Nanobody design against a phosphopantetheine-binding protein

The target was a phosphopantetheine-binding protein from Gammaproteobacteria.

Target sequence: MNNNEIKALILEELSNIAPEIEADDVPDDQDMREALELDSMDFLNLVIAVSKRTQIVIPEADYAKVLTLNAMISYIMNHA

Starting nanobody, numbered sequentially rather than by an antibody scheme: QVQLVESGGGLVQAGGSLRLSCAASGSSLSLKNVGWYRQAPGKQRELVAAILEGFRPGYADSVKGRFTLSRDNAKNTVYLQMNSLKPEDTAVYYCNVLAPDSYWGQGTQVTVSS

Predicted complex (target, then binder):
């Protein structure tokens, strides 16, 4: 998967979790907790869904490394 | 390996309340990222509440407004306050760290009679 495919995957799962979120409203480099007002369940559901579709495990210890859209894309790219 | 121990379950009538506790076996500094799960007979285990470091607590739609997660750092304990309980809440409740290779404890039985 390339950067664009991973980005599309993440944006799709964000809209599944919070249907009011539009892809154009997701900033690339801003903390998703602040930008999208994600709670613990939202973030966990996102990580689980992304990990399932990419087959890349994101362990709890790495949650702080994937808090922006670009950081999550880079994490998946670097662990593929 | 840190094991989490659940307690506080019991038998309660519909509309009642219970408070579940989740404590680490031994010393643990990792109770920062905890989920509460439940499993009814013949069903898959489901996540019903989660608290992650730096995030607000979150809840499944089926329990939102009725269940409240809290953390007591002095006691190194996470609580799940369950109000307005329904027979559909009957299950074994588990707490766990939010990691793919964690161990499951024995859980605590919650039974809600009609």
């Amino acid at each position: 998967m390339n950067n664009n495919e991973i980005k599309a995957l993440i944006l799709e799962e964000l809209s599944n979790i919070a249907p009011e979120i539009e892809a154009d409203d997701v900033p690339d480099d801003q903390d998703m907790r602040e930008a999208l007002e994600l709670d613990s369940m939202d973030f966990l559901n996102l990580v689980i869904a992304v990990s399932k579709r990419t087959q890349i495990v994101i362990p709890e210890a790495d949650y702080a490394k994937v808090l922006t859209l670009n950081a999550m894309i880079s994490y998946i790219m670097n662990h593929a | 390996q840190v094991q989490l121990v659940e307690s506080g379950g019991g038998l309660v009538q519909a509309g009642g309340s219970l408070r579940l506790s989740c404590a680490a076996s031994g010393s643990s500094l990792s109770l920062k990222n905890v989920g509460w799960y439940r499993q009814a007979p013949g069903k898959q285990r489901e996540l019903v509440a989660a608290i992650l470091e730096g995030f607000r607590p979150g809840y499944a739609d089926s329990v939102k407004g009725r269940f409240t997660l809290s953390r007591d750092n002095a006691k190194n304990t996470v609580y799940l306050q369950m109000n307005s309980l329904k027979p559909e809440d009957t299950a074994v409740y588990y707490c766990n760290v939010l990691a793919p290779d964690s161990y499951w404890g024995q859980g605590t039985q919650v039974t809600v009679s009609s």

All structures and binding effects described here were computed, and none were measured.

Relative to the starting sequence, the first trial, Ser30→Lys/Leu52→Val/Phe55→Tyr, weakened the predicted association. In CDR2, Leu52 had packed against target Ser40, Phe43 and Tyr63. The shorter valine kept the backbone hydrogen bond to Ser40 but no longer reached Tyr63. Tyr55 retained phenylalanine's contacts with target Arg33, Asp39, Ser40, Phe43 and Leu67 and added Leu38, while binder Pro100 picked up target Val57. Position 30 in CDR1 made no lasting contact either way. Lost packing at 52 was a plausible cause, though it was not isolated.

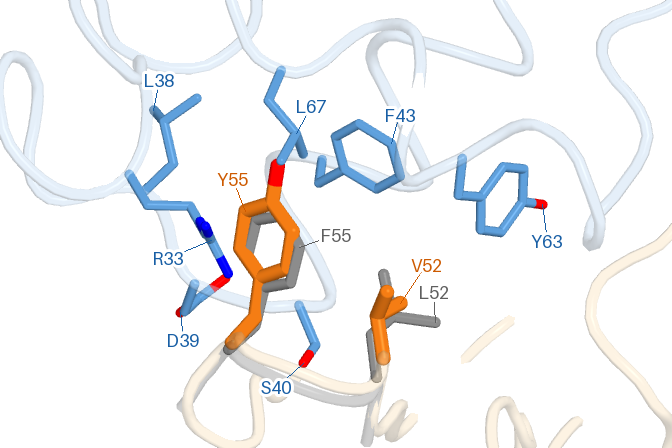
Phe55→Tyr and Leu52→Val near target Arg33, Phe43 and Tyr63, with old side chains gray, new ones orange and target residues blue. In every panel, a dashed line is a polar contact in that particular model; the text goes by what most predictions agree on, which may be fewer bonds.

Judged against the same parent sequence, Leu52→Tyr greatly diminished predicted binding. The variant could not be placed reliably on the target. The space beside target Phe43 and Tyr63 probably suited a compact aliphatic side chain better than a large ring with a hydroxyl.

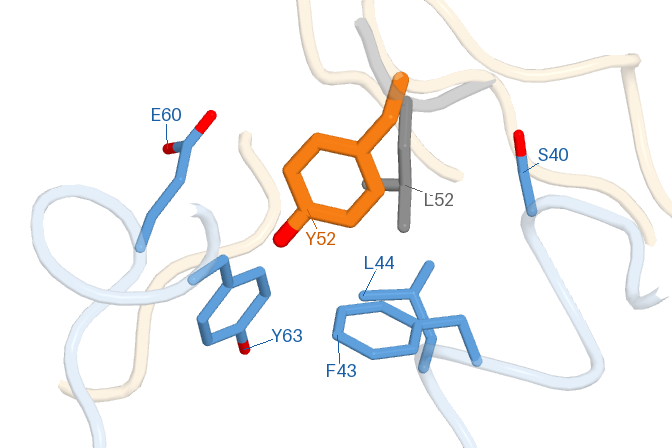
Leu52→Tyr near target Ser40, Phe43 and Tyr63.

The next trial was Leu98→Ile, and predicted affinity was maintained. Both isomers packed on target Leu44 from CDR3, suggesting that this hydrophobic contact tolerated either branching pattern. The parent sequence was kept.

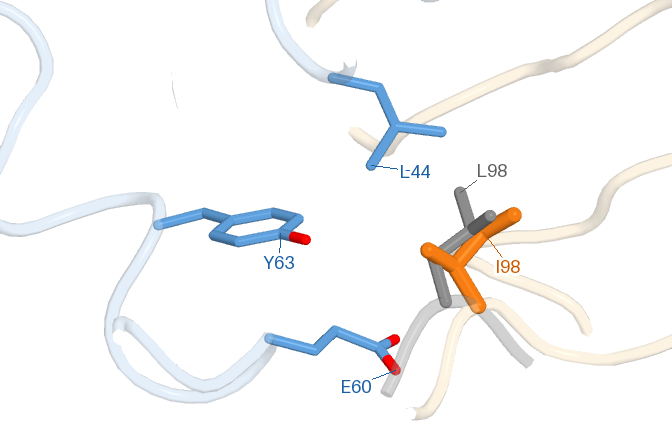
Leu98→Ile near target Leu44, Glu60 and Tyr63.

Under Leu52→Thr/Phe55→Tyr/Gly58→Arg/Ala99→Pro, predicted binding was far worse. No dependable binding mode emerged. Threonine put a short, polar group in place of Leu52, arginine added bulk where Gly58 had grazed target Asp39, Ser40 and Met41, and proline constrained CDR3 near target Glu60. Any of these, or Tyr55, could have contributed.

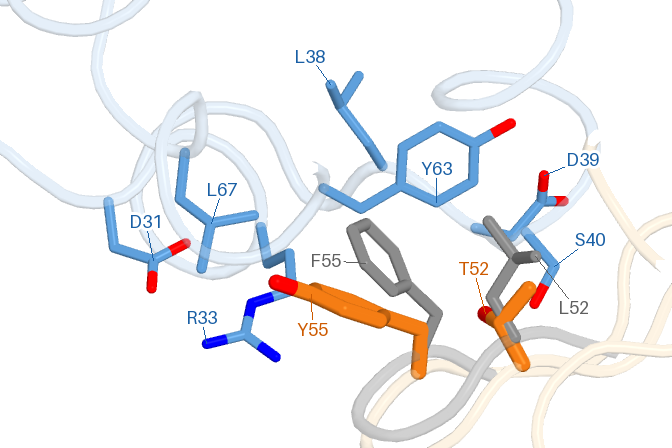
Phe55→Tyr and Leu52→Thr, superimposed on the parent's pose, near target Arg33, Ser40 and Tyr63.

For Asp101→Asn, computed binding was essentially unaltered. Neither residue at this CDR3 position held a contact with the target, which probably explained why removing the charge mattered little. The substitution was not kept.

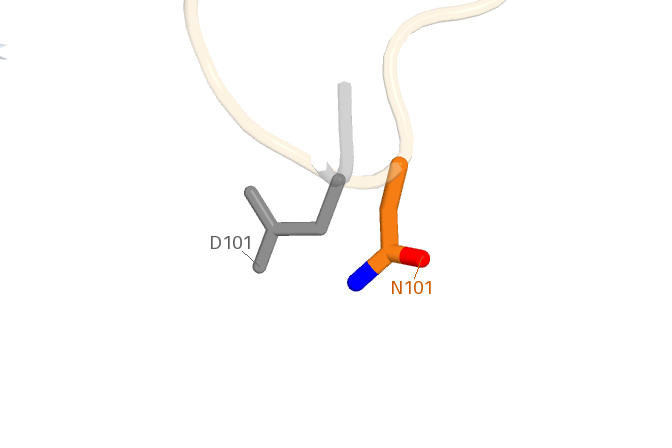
Asp101→Asn, with no target residue close enough to be drawn.

Relative to the parent sequence, Ala99→Thr did not appreciably alter the predicted association. Alanine had only brushed target Glu60, whereas the larger threonine packed against it. That added contact brought no evident benefit, and the parent sequence stood.

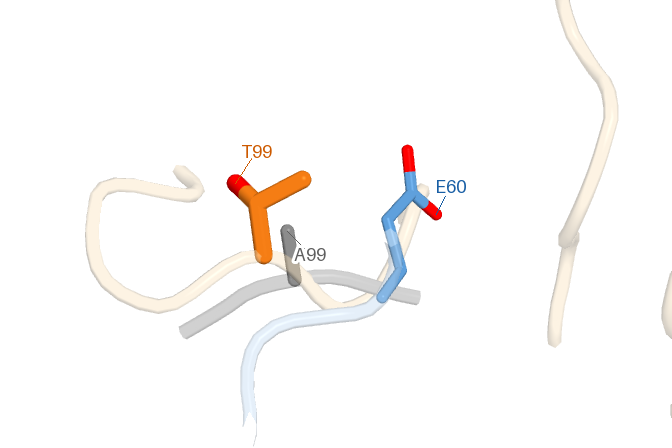
Ala99→Thr beside target Glu60.

Judged against the parent sequence, Leu52→Gln/Gly54→Tyr/Phe55→Gln sharply diminished predicted binding. The model could not settle on a complex. Polar amides replaced both hydrophobic side chains that had rested on target Phe43. Tyrosine also displaced Gly54, whose backbone had hydrogen-bonded to target Arg33 and whose flexibility may have helped the loop turn. These effects could not be separated.

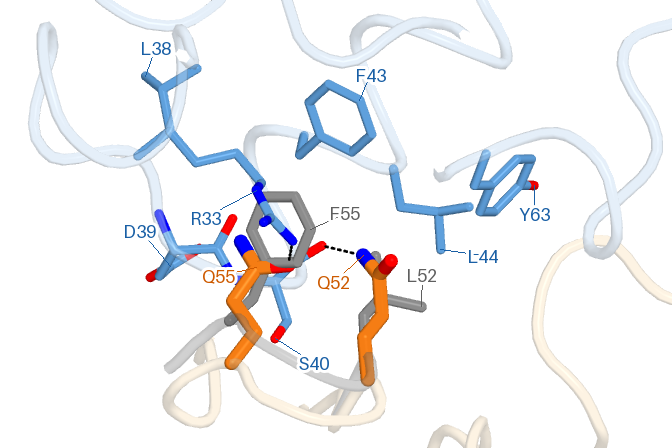
Phe55→Gln and Leu52→Gln near target Arg33, Phe43 and Tyr63.

Next came Leu52→Tyr/Arg56→His/Pro57→Tyr/Leu98→Phe, and predicted affinity worsened greatly. The binding geometry was again uncertain. Arg56 had packed on target Asp39 and hydrogen-bonded to the backbone of target Glu37, a reach that histidine would struggle to match. However, Tyr52 alone had been similarly disruptive, so little could be learned about the other substitutions.

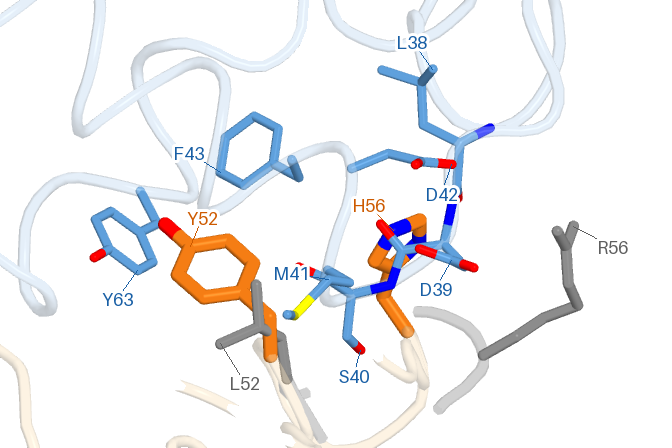
Leu52→Tyr and Arg56→His, superimposed on the parent's pose, near target Asp39, Ser40 and Phe43.

Under Lys32→Arg/Leu98→Ile/Ala99→Thr, predicted binding was better, and this variant became the parent sequence. Ile98 kept the contact with target Leu44 and also packed on target Glu60. The backbones of Ile98 and Thr99 both hydrogen-bonded to that glutamate, while binder Asn33 lost its own bond to it. Arg32, like the lysine, had no persistent contact. Each CDR3 substitution had been neutral alone, so the gain may have come from their pairing or from an indirect effect of Arg32.

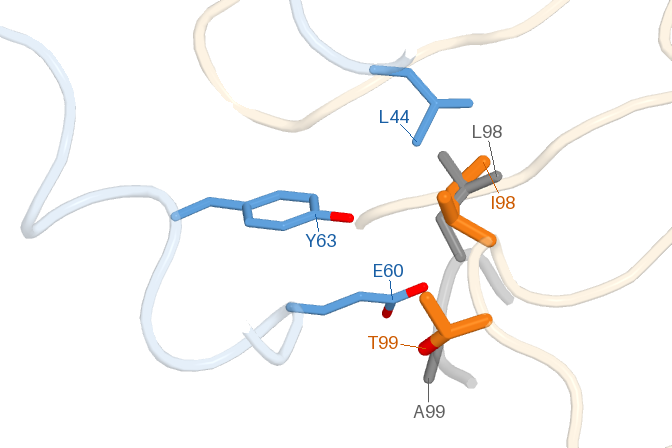
Leu98→Ile and Ala99→Thr near target Leu44, Glu60 and Tyr63.

For Ile51→Asn, computed binding was weaker, and the substitution was not adopted. Both CDR2 residues only skimmed target Ser40, and the differences lay elsewhere. Binder Arg56 lost a salt bridge with target Asp39, and Ile98 lost its hydrogen bond and packing with target Glu60, although Asn33 regained its bond there. Position 51 usually faces a nanobody's core, so the polar residue may have shifted the loops in this background.

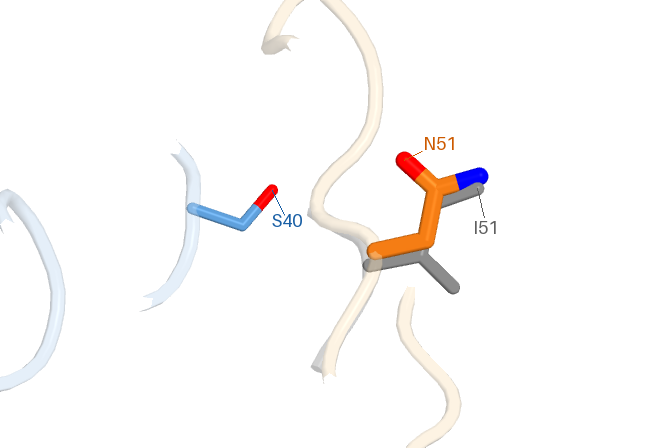
Ile51→Asn near target Ser40.

Relative to the parent sequence, Leu52→Arg/Pro57→Asn/Tyr59→His greatly weakened the predicted association. No convincing complex was obtained. Pro57 had only lightly touched target Asp39 and Ser40, and Tyr59 target Met41. A long, charged side chain in leucine's place against target Phe43 and Tyr63 was therefore the likeliest cause, though losing proline may also have loosened CDR2.

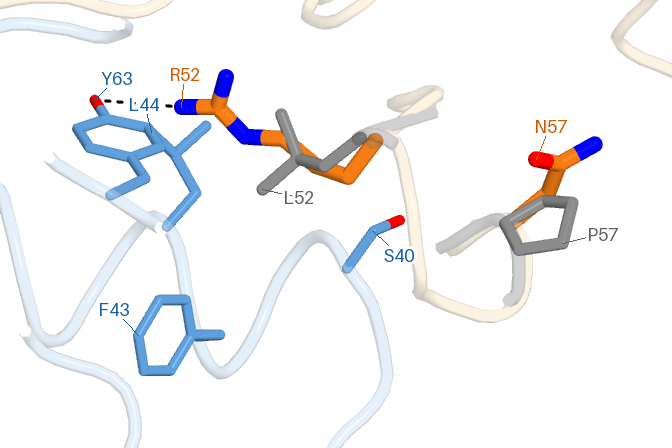
Leu52→Arg and Pro57→Asn near target Ser40, Phe43 and Tyr63.

Judged against the parent sequence, Ala50→Val conferred improved predicted binding and was carried forward. In the parent, Ala50 had made only glancing contact with target Ser40 and Met41. Valine packed on both, its extra methyl groups apparently filling space between CDR2 and the target helix. At target Glu60, binder Asn33 recovered its hydrogen bond and the Ile98 backbone lost one.

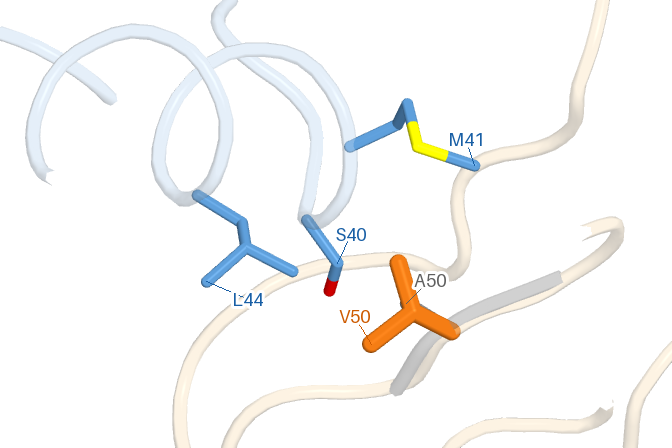
Ala50→Val near target Ser40, Met41 and Leu44.

The following trial was Val50→Ala/Ile51→Asn/Glu53→Ile/Ser102→Gly, and predicted affinity improved, making this the parent sequence. The contacts explained little. Ala50 gave up valine's packing, Asn51 still only grazed target Ser40, and positions 53 and 102 had no stable contact before or after. Binder Thr99 gained a hydrogen bond to target Glu60, while Phe55 lost its packing on target Asp39.

This variant differed from the earlier, weaker Ile51→Asn variant only by Ile53 and Gly102, which pointed to one or both of them. Removing Glu53 may have eased repulsion from the acidic target, but that was not tested separately.

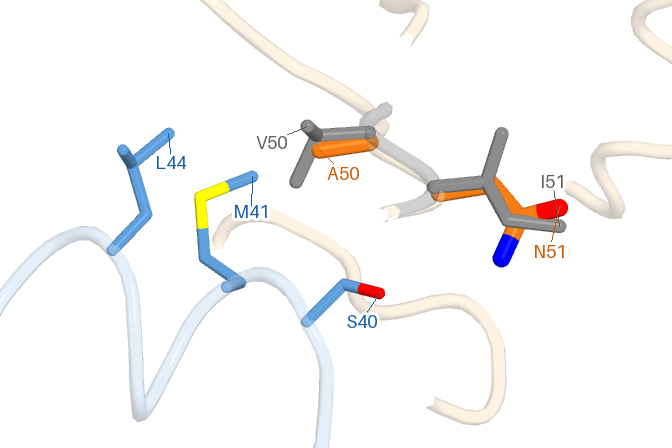
Val50→Ala and Ile51→Asn near target Ser40, Met41 and Leu44.

Under Arg32→Leu/Asn51→Tyr/Gly58→Ala, predicted binding was much worse. The nanobody's placement became unreliable, although all three original residues had been marginal contacts: Arg32 with target Glu60, Asn51 with target Ser40, and Gly58 with target Asp39, Ser40 and Met41. Even a methyl group at 58 might have crowded that stretch, or Tyr51 might have distorted CDR2.

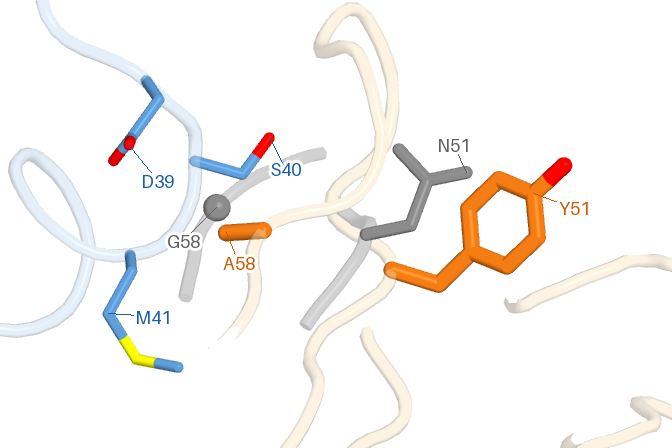
Gly58→Ala and Asn51→Tyr near target Asp39, Ser40 and Met41.

For Phe55→Leu/Tyr59→Leu/Ile98→Val, computed binding was far weaker. Leu55 still met target Arg33 and Ser40 but lost target Phe43 and Leu67. Other CDR2 contacts went too: Leu52 with target Tyr63, the Gly54 hydrogen bond to target Arg33, and the Arg56 salt bridge with target Asp39. Val98 still packed on target Leu44, and Leu59 remained peripheral. Loss of the broad aromatic ring at 55 was the most plausible cause, though it was not isolated.

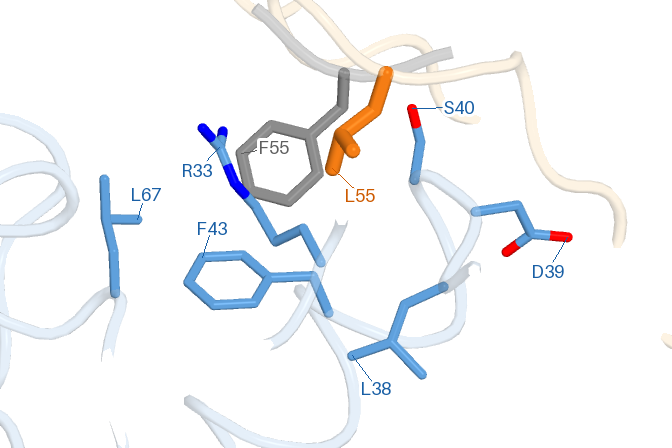
Phe55→Leu near target Arg33, Phe43 and Leu67.

Relative to the parent sequence, Tyr59→Val left the predicted association about the same and was not kept. Valine retained tyrosine's faint contact with target Met41 but not that with target Asp39. Binder Ala50 and Leu52 gained packing on target Met41 and Leu44, respectively, while Arg56 lost its salt bridge. Either these changes offset each other or the salt bridge contributed little.

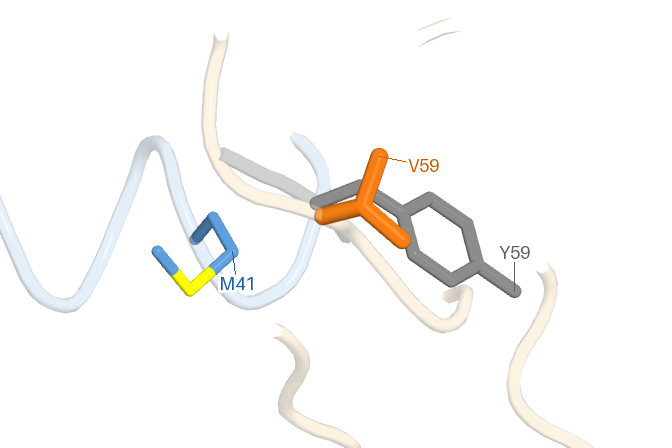
Tyr59→Val near target Met41.

The best design overall carried Lys32→Arg/Ile51→Asn/Glu53→Ile/Leu98→Ile/Ala99→Thr/Ser102→Gly. It was predicted to bind far better than the starting nanobody, with a confidently modelled interface.

Final sequence: QVQLVESGGGLVQAGGSLRLSCAASGSSLSLRNVGWYRQAPGKQRELVAANLIGFRPGYADSVKGRFTLSRDNAKNTVYLQMNSLKPEDTAVYYCNVITPDGYWGQGTQVTVSS

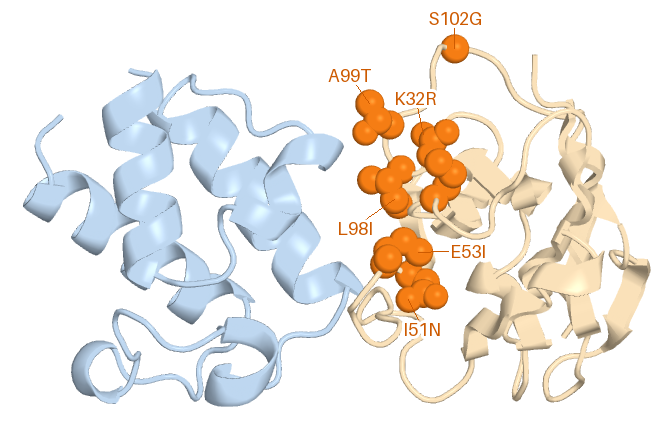
The final complex, with the target pale blue, the binder pale orange and side chains that differ from the start shown as orange spheres.

The predictions favored a binder anchored by CDR2, with leucine at 52 against target Phe43 and Tyr63 and phenylalanine at 55 across target Arg33, Phe43 and Leu67. Backbone hydrogen bonds from Leu52 and Arg56 held target Ser40, Gly54 bonded to target Arg33, and the long, positive Arg56 reached target Glu37 and Asp39. Around this core, the favored design placed framework Leu47 on target Met41, an aliphatic residue at 98 on target Leu44, and the hydrogen-bond donors Asn33 and Thr99 on target Glu60. Valine at 50 helped in one background but was not required, and Ile53 with Gly102 appeared worth keeping, especially alongside Asn51.

The predictions argued most clearly against replacing Leu52, since every variant with a smaller, polar, charged or aromatic residue there fared worse, although only tyrosine was tested alone. Replacing Phe55 or adding a side chain at Gly54 or Gly58 also looked unfavorable, with the caveat that these substitutions only ever appeared in combination.